Target, a phage protein from Bacillaceae: MGGRPQKEWAIYKGDQFVFMGTTNECAKELGVHPDTIRFYSTPIYKKRLEKRGNLDNSTVVVDLGEVQEND
Starting nanobody, numbered sequentially along the chain: QVQLQESGGGLVQAGGSLRLSCAASERTLSRYITGWFRQAPGREREFLAQISRTGRVTYYAESVKDRTTISRDNAKNTVYLEMNNLNADDTGIYFCAAARSGSRASEESYDYWGQGTQVTVSS

The predicted pose of the binder on its target:
């Protein structure tokens, strides 16, 4: 059976790689709701980080495209 | 349940390059984050590189990032490792691995492992 499409993300803390996975996998890894992962990828969130200048403690996600979930 | 097979190992001269391939048996490898590791005699198995399911992002161990490339060709169901400027410290068994879920770029993140392919660098 094929899986549902999901986004894949890479998570960084500052400049440090932390984790790579689907939306659900990243949410589980960080202990947050999947919507929080999606919010971290938005231009609005990135603008907030730029204005604050506090990147060392900030979570940043990079959109890696769509994938299918494993069964 | 996915079976991985490495190929492309063997004897290589110092200063030379290697290109390894990792193929999966019956499942589409593109559904997995895929990585390469190696183990030299008497040492712990060490992470070299990993590539996202789509192939859009890679992550490399600092010690090899300047001379190493991981890539995937999902149409051929294959992931590759290229490493240039080899030296004696690169001798070891090279393993392909696949993660069923997300990865912290660590051995513990990977669920499926190939048997390994020997690479020997002669001086």
């Amino acid at each position: 059976m094929g899986g549902r499409p999901q986004k894949e993300w890479a998570i960084y803390k500052g400049d440090q790689f932390v984790f790579m996975g689907t939306t659900n996998e990243c949410a589980k890894e960080l202990g947050v709701h999947p919507d929080t992962i999606r919010f971290y990828s938005t231009p609005i969130y990135k603008k907030r980080l730029e204005k604050r200048g506090n990147l060392d403690n900030s979570t940043v996600v990079v959109d890696l495209g769509e994938v299918q979930e494993n069964d | 349940q996915v079976q991985l097979q490495e190929s492309g190992g063997g004897l290589v001269q110092a200063g030379g390059s290697l290109r390894l391939s990792c193929a999966a048996s019956e499942r589409t490898l593109s559904r997995y984050i895929t990585g390469w590791f190696r183990q030299a005699p008497g040492r712990e198995r060490e992470f070299l590189a990993q590539i996202s399911r789509t192939g859009r992002v890679t992550y490399y161990a600092e010690s090899v990032k300047d001379r190493t490339t991981i890539s995937r060709d999902n149409a051929k169901n294959t992931v590759y490792l290229e490493m240039n400027n080899l030296n004696a410290d690169d001798t070891g068994i090279y393993f392909c691995a696949a993660a069923r879920s997300g990865s912290r770029a660590s051995e513990e993140s990977y669920d499926y492992w190939g048997q390994g392919t020997q690479v020997t660098v002669s001086s």
Every judgment of binding below comes from computed scoring of modelled structures, not from experimental measurement.

The first variant carries three substitutions: R31Y in CDR1, S52D in CDR2 and G102D in CDR3. It scores far below the starting design, which stays the best design so far. In that design, the side chain of Arg31 hydrogen-bonds to the backbone of the target's Glu69, the backbone of Gly102 hydrogen-bonds to the target's Glu25, and Ser52 lies lightly against Glu8, Met20 and Leu64. The model finds no dependable placement for the variant, so there are no new contacts to compare. One possible reason is size: Ser52 and Gly102 are small residues close to the target, and both become bulkier. The three effects cannot be separated.

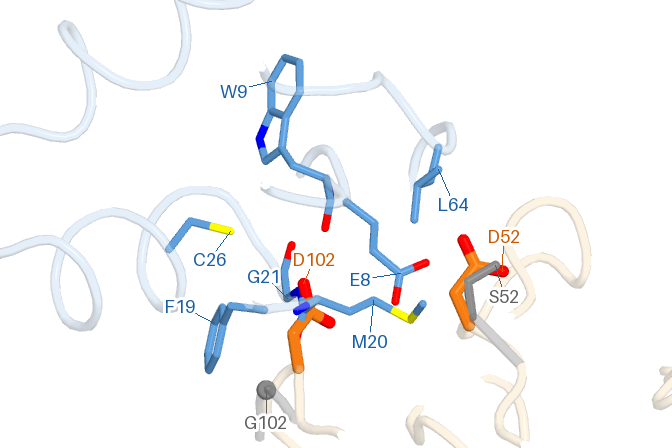
Close-up of S52D and G102D near target residues Glu8, Met20 and Leu64, with old side chains in gray, new ones in orange and the target in blue. These views use one predicted model apiece and draw its polar contacts as dashes; only those that persist from model to model count as bonds in the text.

Next come I33S in CDR1 and R53H in CDR2. This variant also ranks far worse, and it is not carried forward. Ile33 normally rests on the target's Met20. Arg53 does more: it forms salt bridges with Glu8 and Glu25, lies against Glu8 and Val67, and hydrogen-bonds to Glu8 through its backbone. With both residues replaced, the modelled complex is too uncertain to interpret. Histidine is usually uncharged near neutral pH, so a weakened attraction to the two glutamates may contribute, though I33S could matter as much.

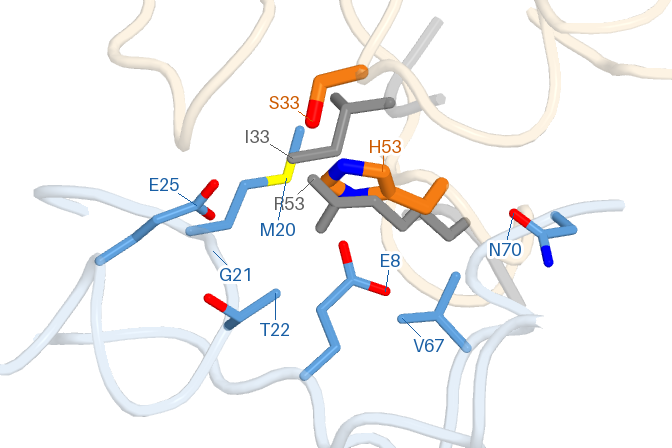
Close-up of I33S and R53H, with target residues Glu8, Met20, Glu25 and Val67 among those drawn.

R53W is paired with Y59R, both in CDR2. The result is again far below the best design so far, which remains unchanged. Arg53 has the acidic partners just described, while Tyr59 sits against the target's Phe17. Here too, the prediction gives no trustworthy arrangement of the new side chains. Tryptophan is large enough to fill space but has no charge to offer Glu8 and Glu25, which may be part of the problem. Exchanging an aromatic ring for a charged chain beside Phe17 could be another part, and this variant does not tell them apart.

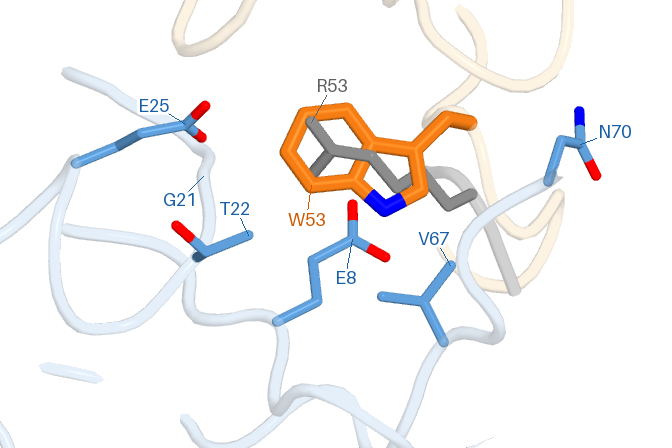
Close-up of R53W, with target residues Glu8, Glu25 and Val67 among those drawn.

Another triple variant combines S52H in CDR2 with G102R and A105W in CDR3. It is expected to be a much weaker binder, so the starting design is kept. Before the change, Ser52 makes only light contact, Gly102 offers its backbone to Glu25, and Ala105 lies against Phe17. Afterward, no pose is reliable enough to describe. All three substitutions add bulk, and crowding is a reasonable suspect. At position 102, arginine's positive charge beside Glu25 evidently does not rescue the variant.

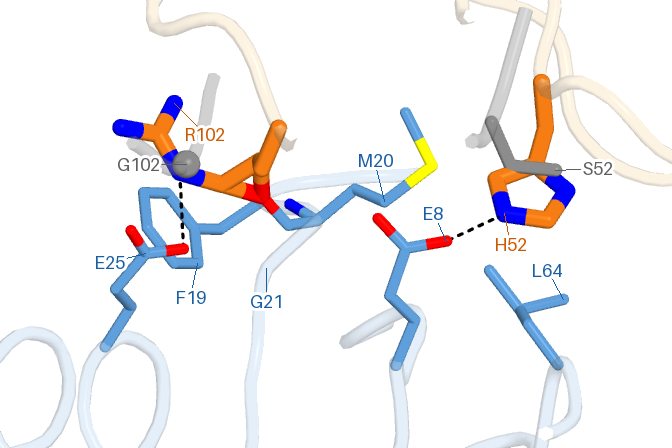
Close-up of S52H and G102R, with target residues Glu8, Met20, Glu25 and Leu64 among those drawn.

R53D in CDR2 is tried with R100L in CDR3. The variant scores far below the best design so far and is dropped. Arg100 only grazes the target's Glu25 at this stage, whereas Arg53 holds both Glu8 and Glu25 in salt bridges. No credible interface is predicted for the pair of substitutions. Aspartate would place a negative charge where the target is already negative, so repulsion is a likely contributor, although R100L is not tested separately.

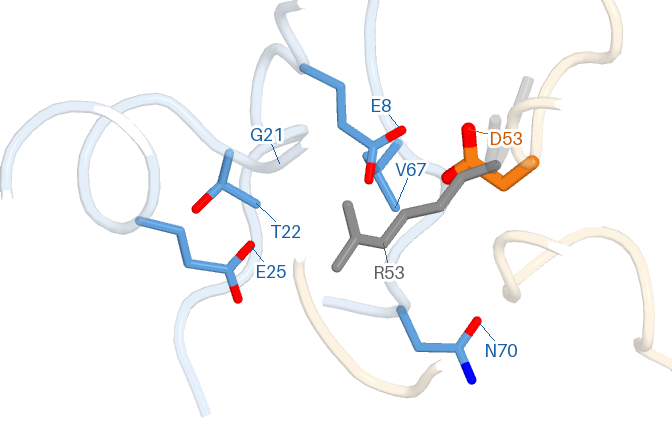
Close-up of R53D, with target residues Glu8, Glu25 and Val67 among those drawn.

The next variant brings together Q50L and V57E in CDR2 and S103N in CDR3. It scores about level with the best design so far, which is retained. This time the contacts can be read. Position 50 goes from a light touch to firm packing on Phe17 and Met20. Val57 had rested on Leu64; Glu57 keeps that contact, adds Met20 and hydrogen-bonds to Tyr12. Asn103 preserves the backbone-to-backbone hydrogen bond that Ser103 made with Met20. Meanwhile, Ser101 loses its packing on Glu25. The gains and the loss may offset one another, but the individual effects remain mixed.

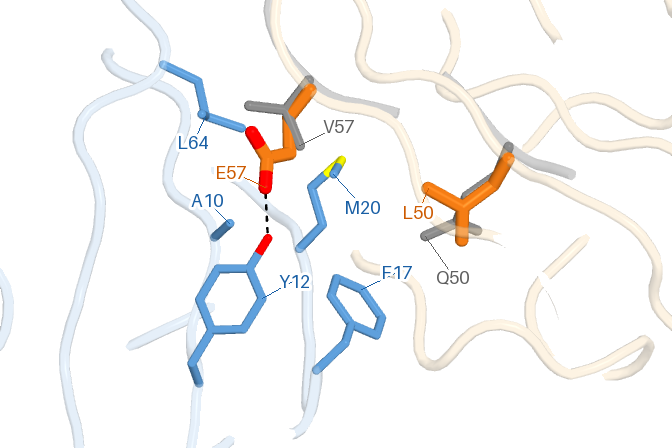
Close-up of Q50L and V57E, with target residues Tyr12, Phe17, Met20 and Leu64 among those drawn.

T54R is a single substitution in CDR2. The predicted ranking hardly moves, and Thr54 stays. The threonine side chain hydrogen-bonds to the backbone of Leu64 and lies against Val67. Arginine keeps the Val67 contact, adds Gly65 and hydrogen-bonds to the backbone of Glu66 instead, while neighboring Val57 gains contact with Met20. One polar link replaces another, which may be why the longer, charged side chain brings no clear benefit.

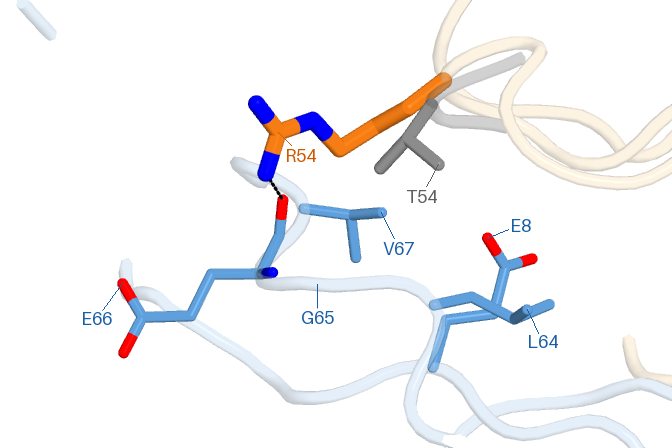
Close-up of T54R, with target residues Leu64, Gly65, Glu66 and Val67 among those drawn.

L29F in CDR1 and V57L in CDR2 are made together. This variant ranks better and becomes the best design so far. Position 29 has no steady contact with the target either before or after. At position 57, the valine packs on Leu64, while the leucine reaches both Leu64 and Met20. The larger hydrophobic side chain probably suits this greasy patch better, although L29F could still contribute indirectly.

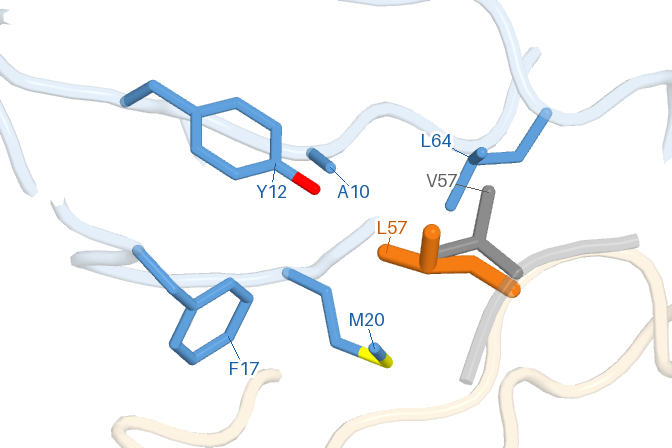
Close-up of V57L, with target residues Phe17, Met20 and Leu64 among those drawn.

In CDR1, Y32A removes an aromatic ring. The score stays about the same, so the substitution is not adopted. Tyr32 makes no steady contact with the target, and neither does Ala32. The only recorded change is that Thr54 now packs on Glu8. A side chain that is not engaging the target would be expected to cost little when trimmed.

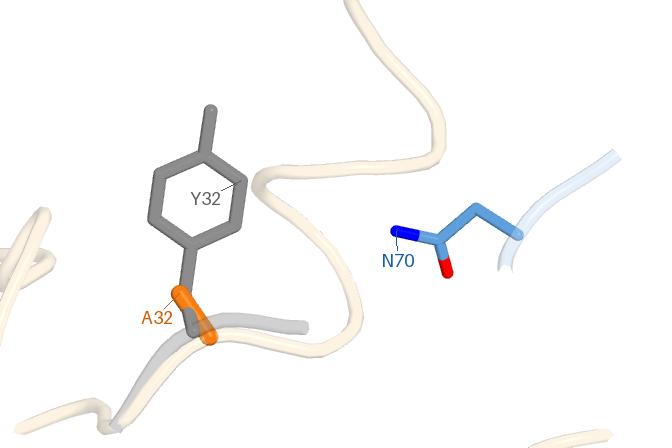
Close-up of Y32A, with target residue Asn70 drawn.

I33Y, L57G and S101N alter all three binding loops at once. The variant is expected to be a weaker binder than the best design so far, and it goes no further. Tyr33 actually gains contacts: it keeps Met20, adds packing on Gly21, and hydrogen-bonds to Glu8 and to the backbone of Gly21. Elsewhere the interface thins. Gly57 only brushes Met20 and Leu64, Asn101 loosens from Glu25, Gln50 and Ser52 both leave Met20, and Arg53 loses its backbone hydrogen bond to Glu8. Removing the hydrophobic side chain at 57 is a plausible cause, but not an isolated one.

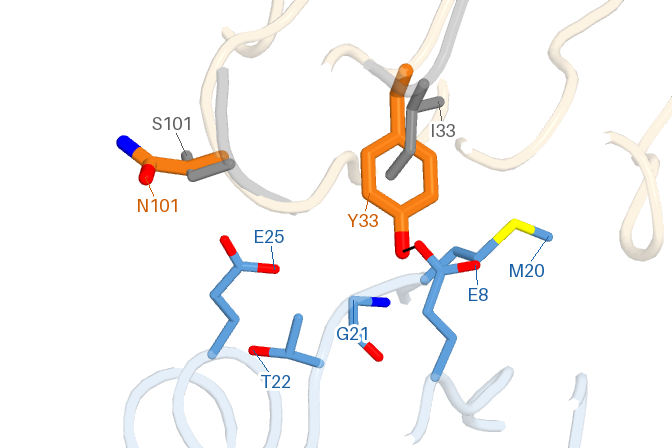
Close-up of I33Y and S101N, with target residues Glu8, Met20, Gly21 and Glu25 among those drawn.

S103T adds a single methyl group in CDR3. It ranks worse, leaving the best design so far in place. The backbone of residue 103 keeps its hydrogen bond to the backbone of Met20, and no other contact changes. The listed contacts therefore do not explain the drop.

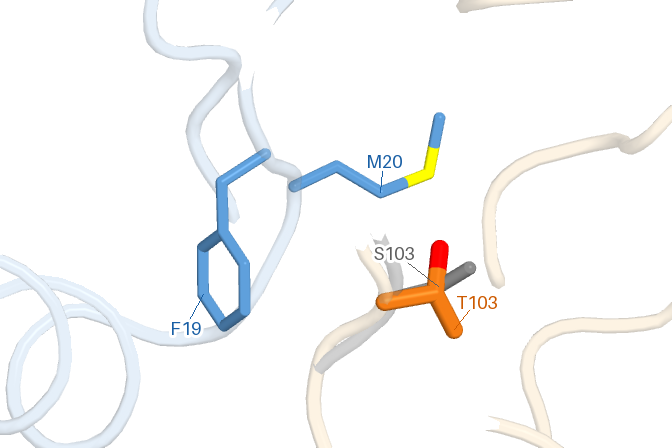
Close-up of S103T, with target residues Phe19 and Met20 drawn.

L57F in CDR2 is combined with R104S in CDR3. Overall, the variant comes out about even with the best design so far and is not carried forward. Phe57 spreads over Ala10, Tyr12, Phe17, Met20 and Leu64, where Leu57 covered only the last two. In exchange, Ser104 gives up the arginine's salt bridge with Glu29 and its firm packing on Phe19, keeping faint touches on Val18 and Phe19. Ser52 also leaves Met20, and Thr54 loses its hydrogen bond to the backbone of Leu64. Greater aromatic contact may be paying for a lost charge pair.

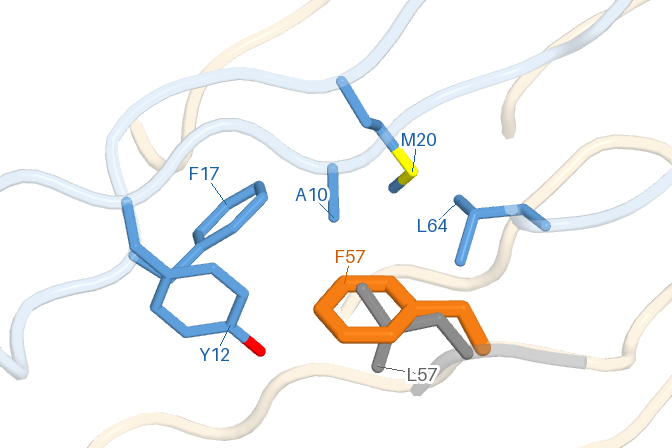
Close-up of L57F, with target residues Ala10, Tyr12, Phe17, Met20 and Leu64 drawn.

I33L in CDR1 and R100S in CDR3 form the next pair. The variant scores below the best design so far and is set aside. Leu33 still rests on Met20, and Ser100 grazes Glu25 much as Arg100 did. The visible losses are in their neighbors: Gln50 no longer packs on Met20, nor Ser101 on Glu25. Those losses are consistent with the lower rank, but they do not show which substitution is responsible.

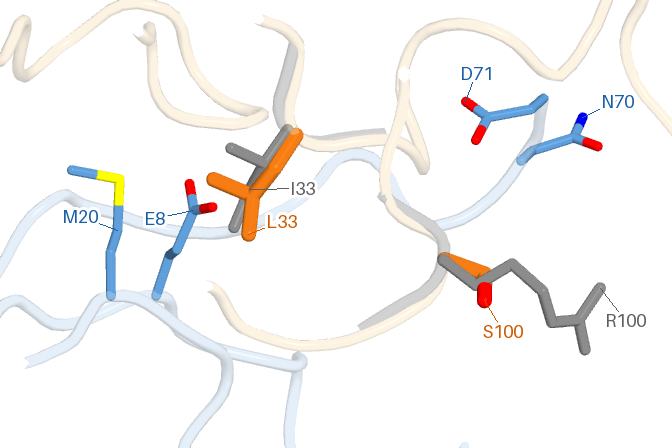
Close-up of I33L and R100S, with target residues Met20, Asn70 and Asp71 among those drawn.

S103A is a lone substitution in CDR3. It scores above the previous best and is carried forward. Ala103 retains the backbone-to-backbone hydrogen bond with Met20, although Arg104 no longer packs on Phe19. The serine hydroxyl had no recorded partner on the target, so replacing it with a small nonpolar side chain may remove an unsatisfied polar group. The contacts alone would not have predicted the gain.

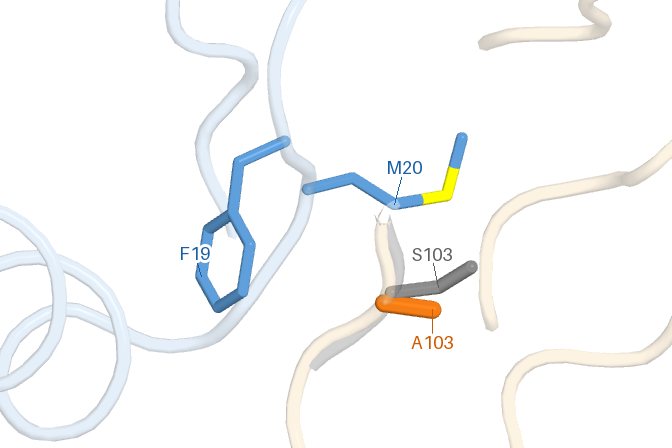
Close-up of S103A, with target residues Phe19 and Met20 drawn.

Q50L in CDR2 is now tested with A99N and R100T in CDR3. The combination ranks worse, so the best design so far stands. Leu50 keeps Met20 and adds Phe17, but Leu57 gives up its own contact with Phe17. Asn99 loses a faint touch on Asn70. In the current best, Arg100 hydrogen-bonds to Asn70 through its backbone and to the backbone of Asp71 through its side chain; Thr100 has neither link and only grazes Glu25. Arg104 gains packing on Val18. The extra hydrophobic contact at 50 is evidently not enough, but the cause of the drop remains unresolved.

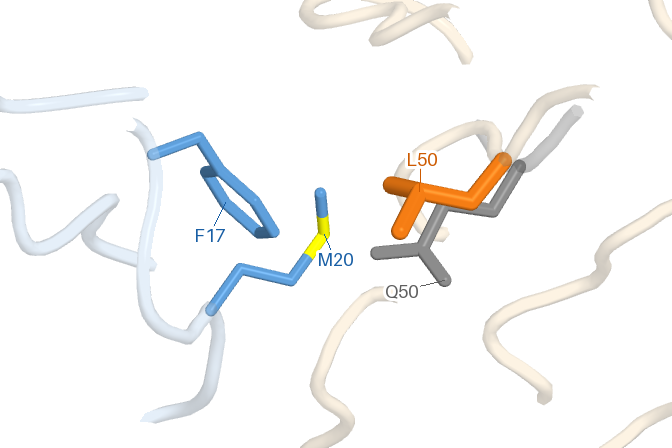
Close-up of Q50L, with target residues Phe17 and Met20 drawn.

T58A in CDR2 joins R100T and S106N in CDR3. This variant is predicted to bind more strongly and replaces the best design so far. Positions 58 and 106 have no steady target contact before or after. Thr100 again lacks the links to Asn70 and Asp71, and Arg31 loses a hydrogen bond to Gln68. Thr54, however, now hydrogen-bonds to Glu8 and packs on both Glu8 and Val67. That polar and packing gain may outweigh the losses, though no single substitution can be credited.

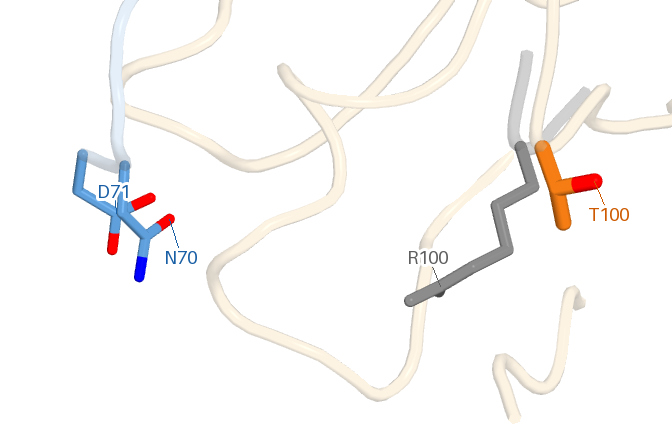
Close-up of R100T, with target residues Asn70 and Asp71 drawn.

This is the overall best design, and it ranks far better than the start. It carries L29F, V57L, T58A, R100T, S103A and S106N.

Final nanobody: QVQLQESGGGLVQAGGSLRLSCAASERTFSRYITGWFRQAPGREREFLAQISRTGRLAYYAESVKDRTTISRDNAKNTVYLEMNNLNADDTGIYFCAAATSGARANEESYDYWGQGTQVTVSS

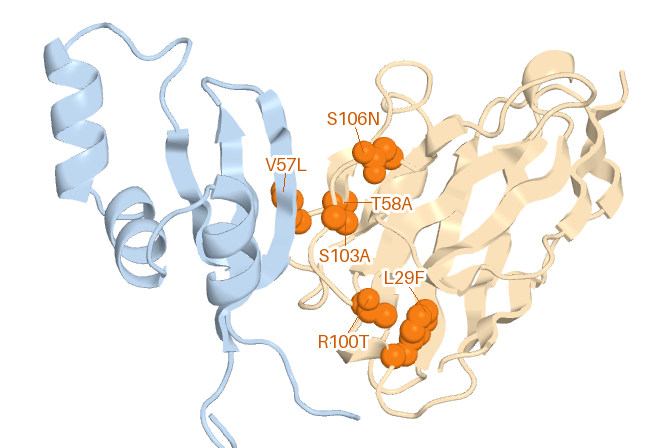
The whole final complex, with the target in pale blue, the binder in pale orange and the side chains that differ from the start shown as orange spheres.

The predictions favor a binder that matches two features of this target: a hydrophobic patch and a set of acidic residues. For the patch formed by Phe17, Met20 and Leu64, position 57 wants a hydrophobic side chain. Leucine appears in an improved variant, phenylalanine and glutamate appear in variants that hold level, and glycine appears in one that falls. Each came with other substitutions, so this is a preference, not a rule. Ile33 and Tyr59 support the same patch and look best left alone, since no replacement tried at either position accompanies a gain.

For the acidic side, keep Arg53 facing Glu8 and Glu25. Histidine, tryptophan and aspartate there all accompany severe losses, though always with a second change. Arg31 and Arg104 pair with Glu69 and Glu29 in the final model, but the evidence for needing them is thinner. Thr54 adds polar contacts to Glu8 and the Leu64 backbone; arginine is tolerated there without improvement.

Where the loops run close to the target, small residues are the safer choice. Gly102 and Ser52 are best not enlarged, with the caution that their replacements were tested only in groups. At 103, alanine is favored over serine and serine over threonine, while the backbone link to Met20 persists throughout. Finally, more contacts do not guarantee a better score: leucine at 50 touches more of the patch without yielding a gain, and threonine at 100 appears in both a weaker and a stronger variant.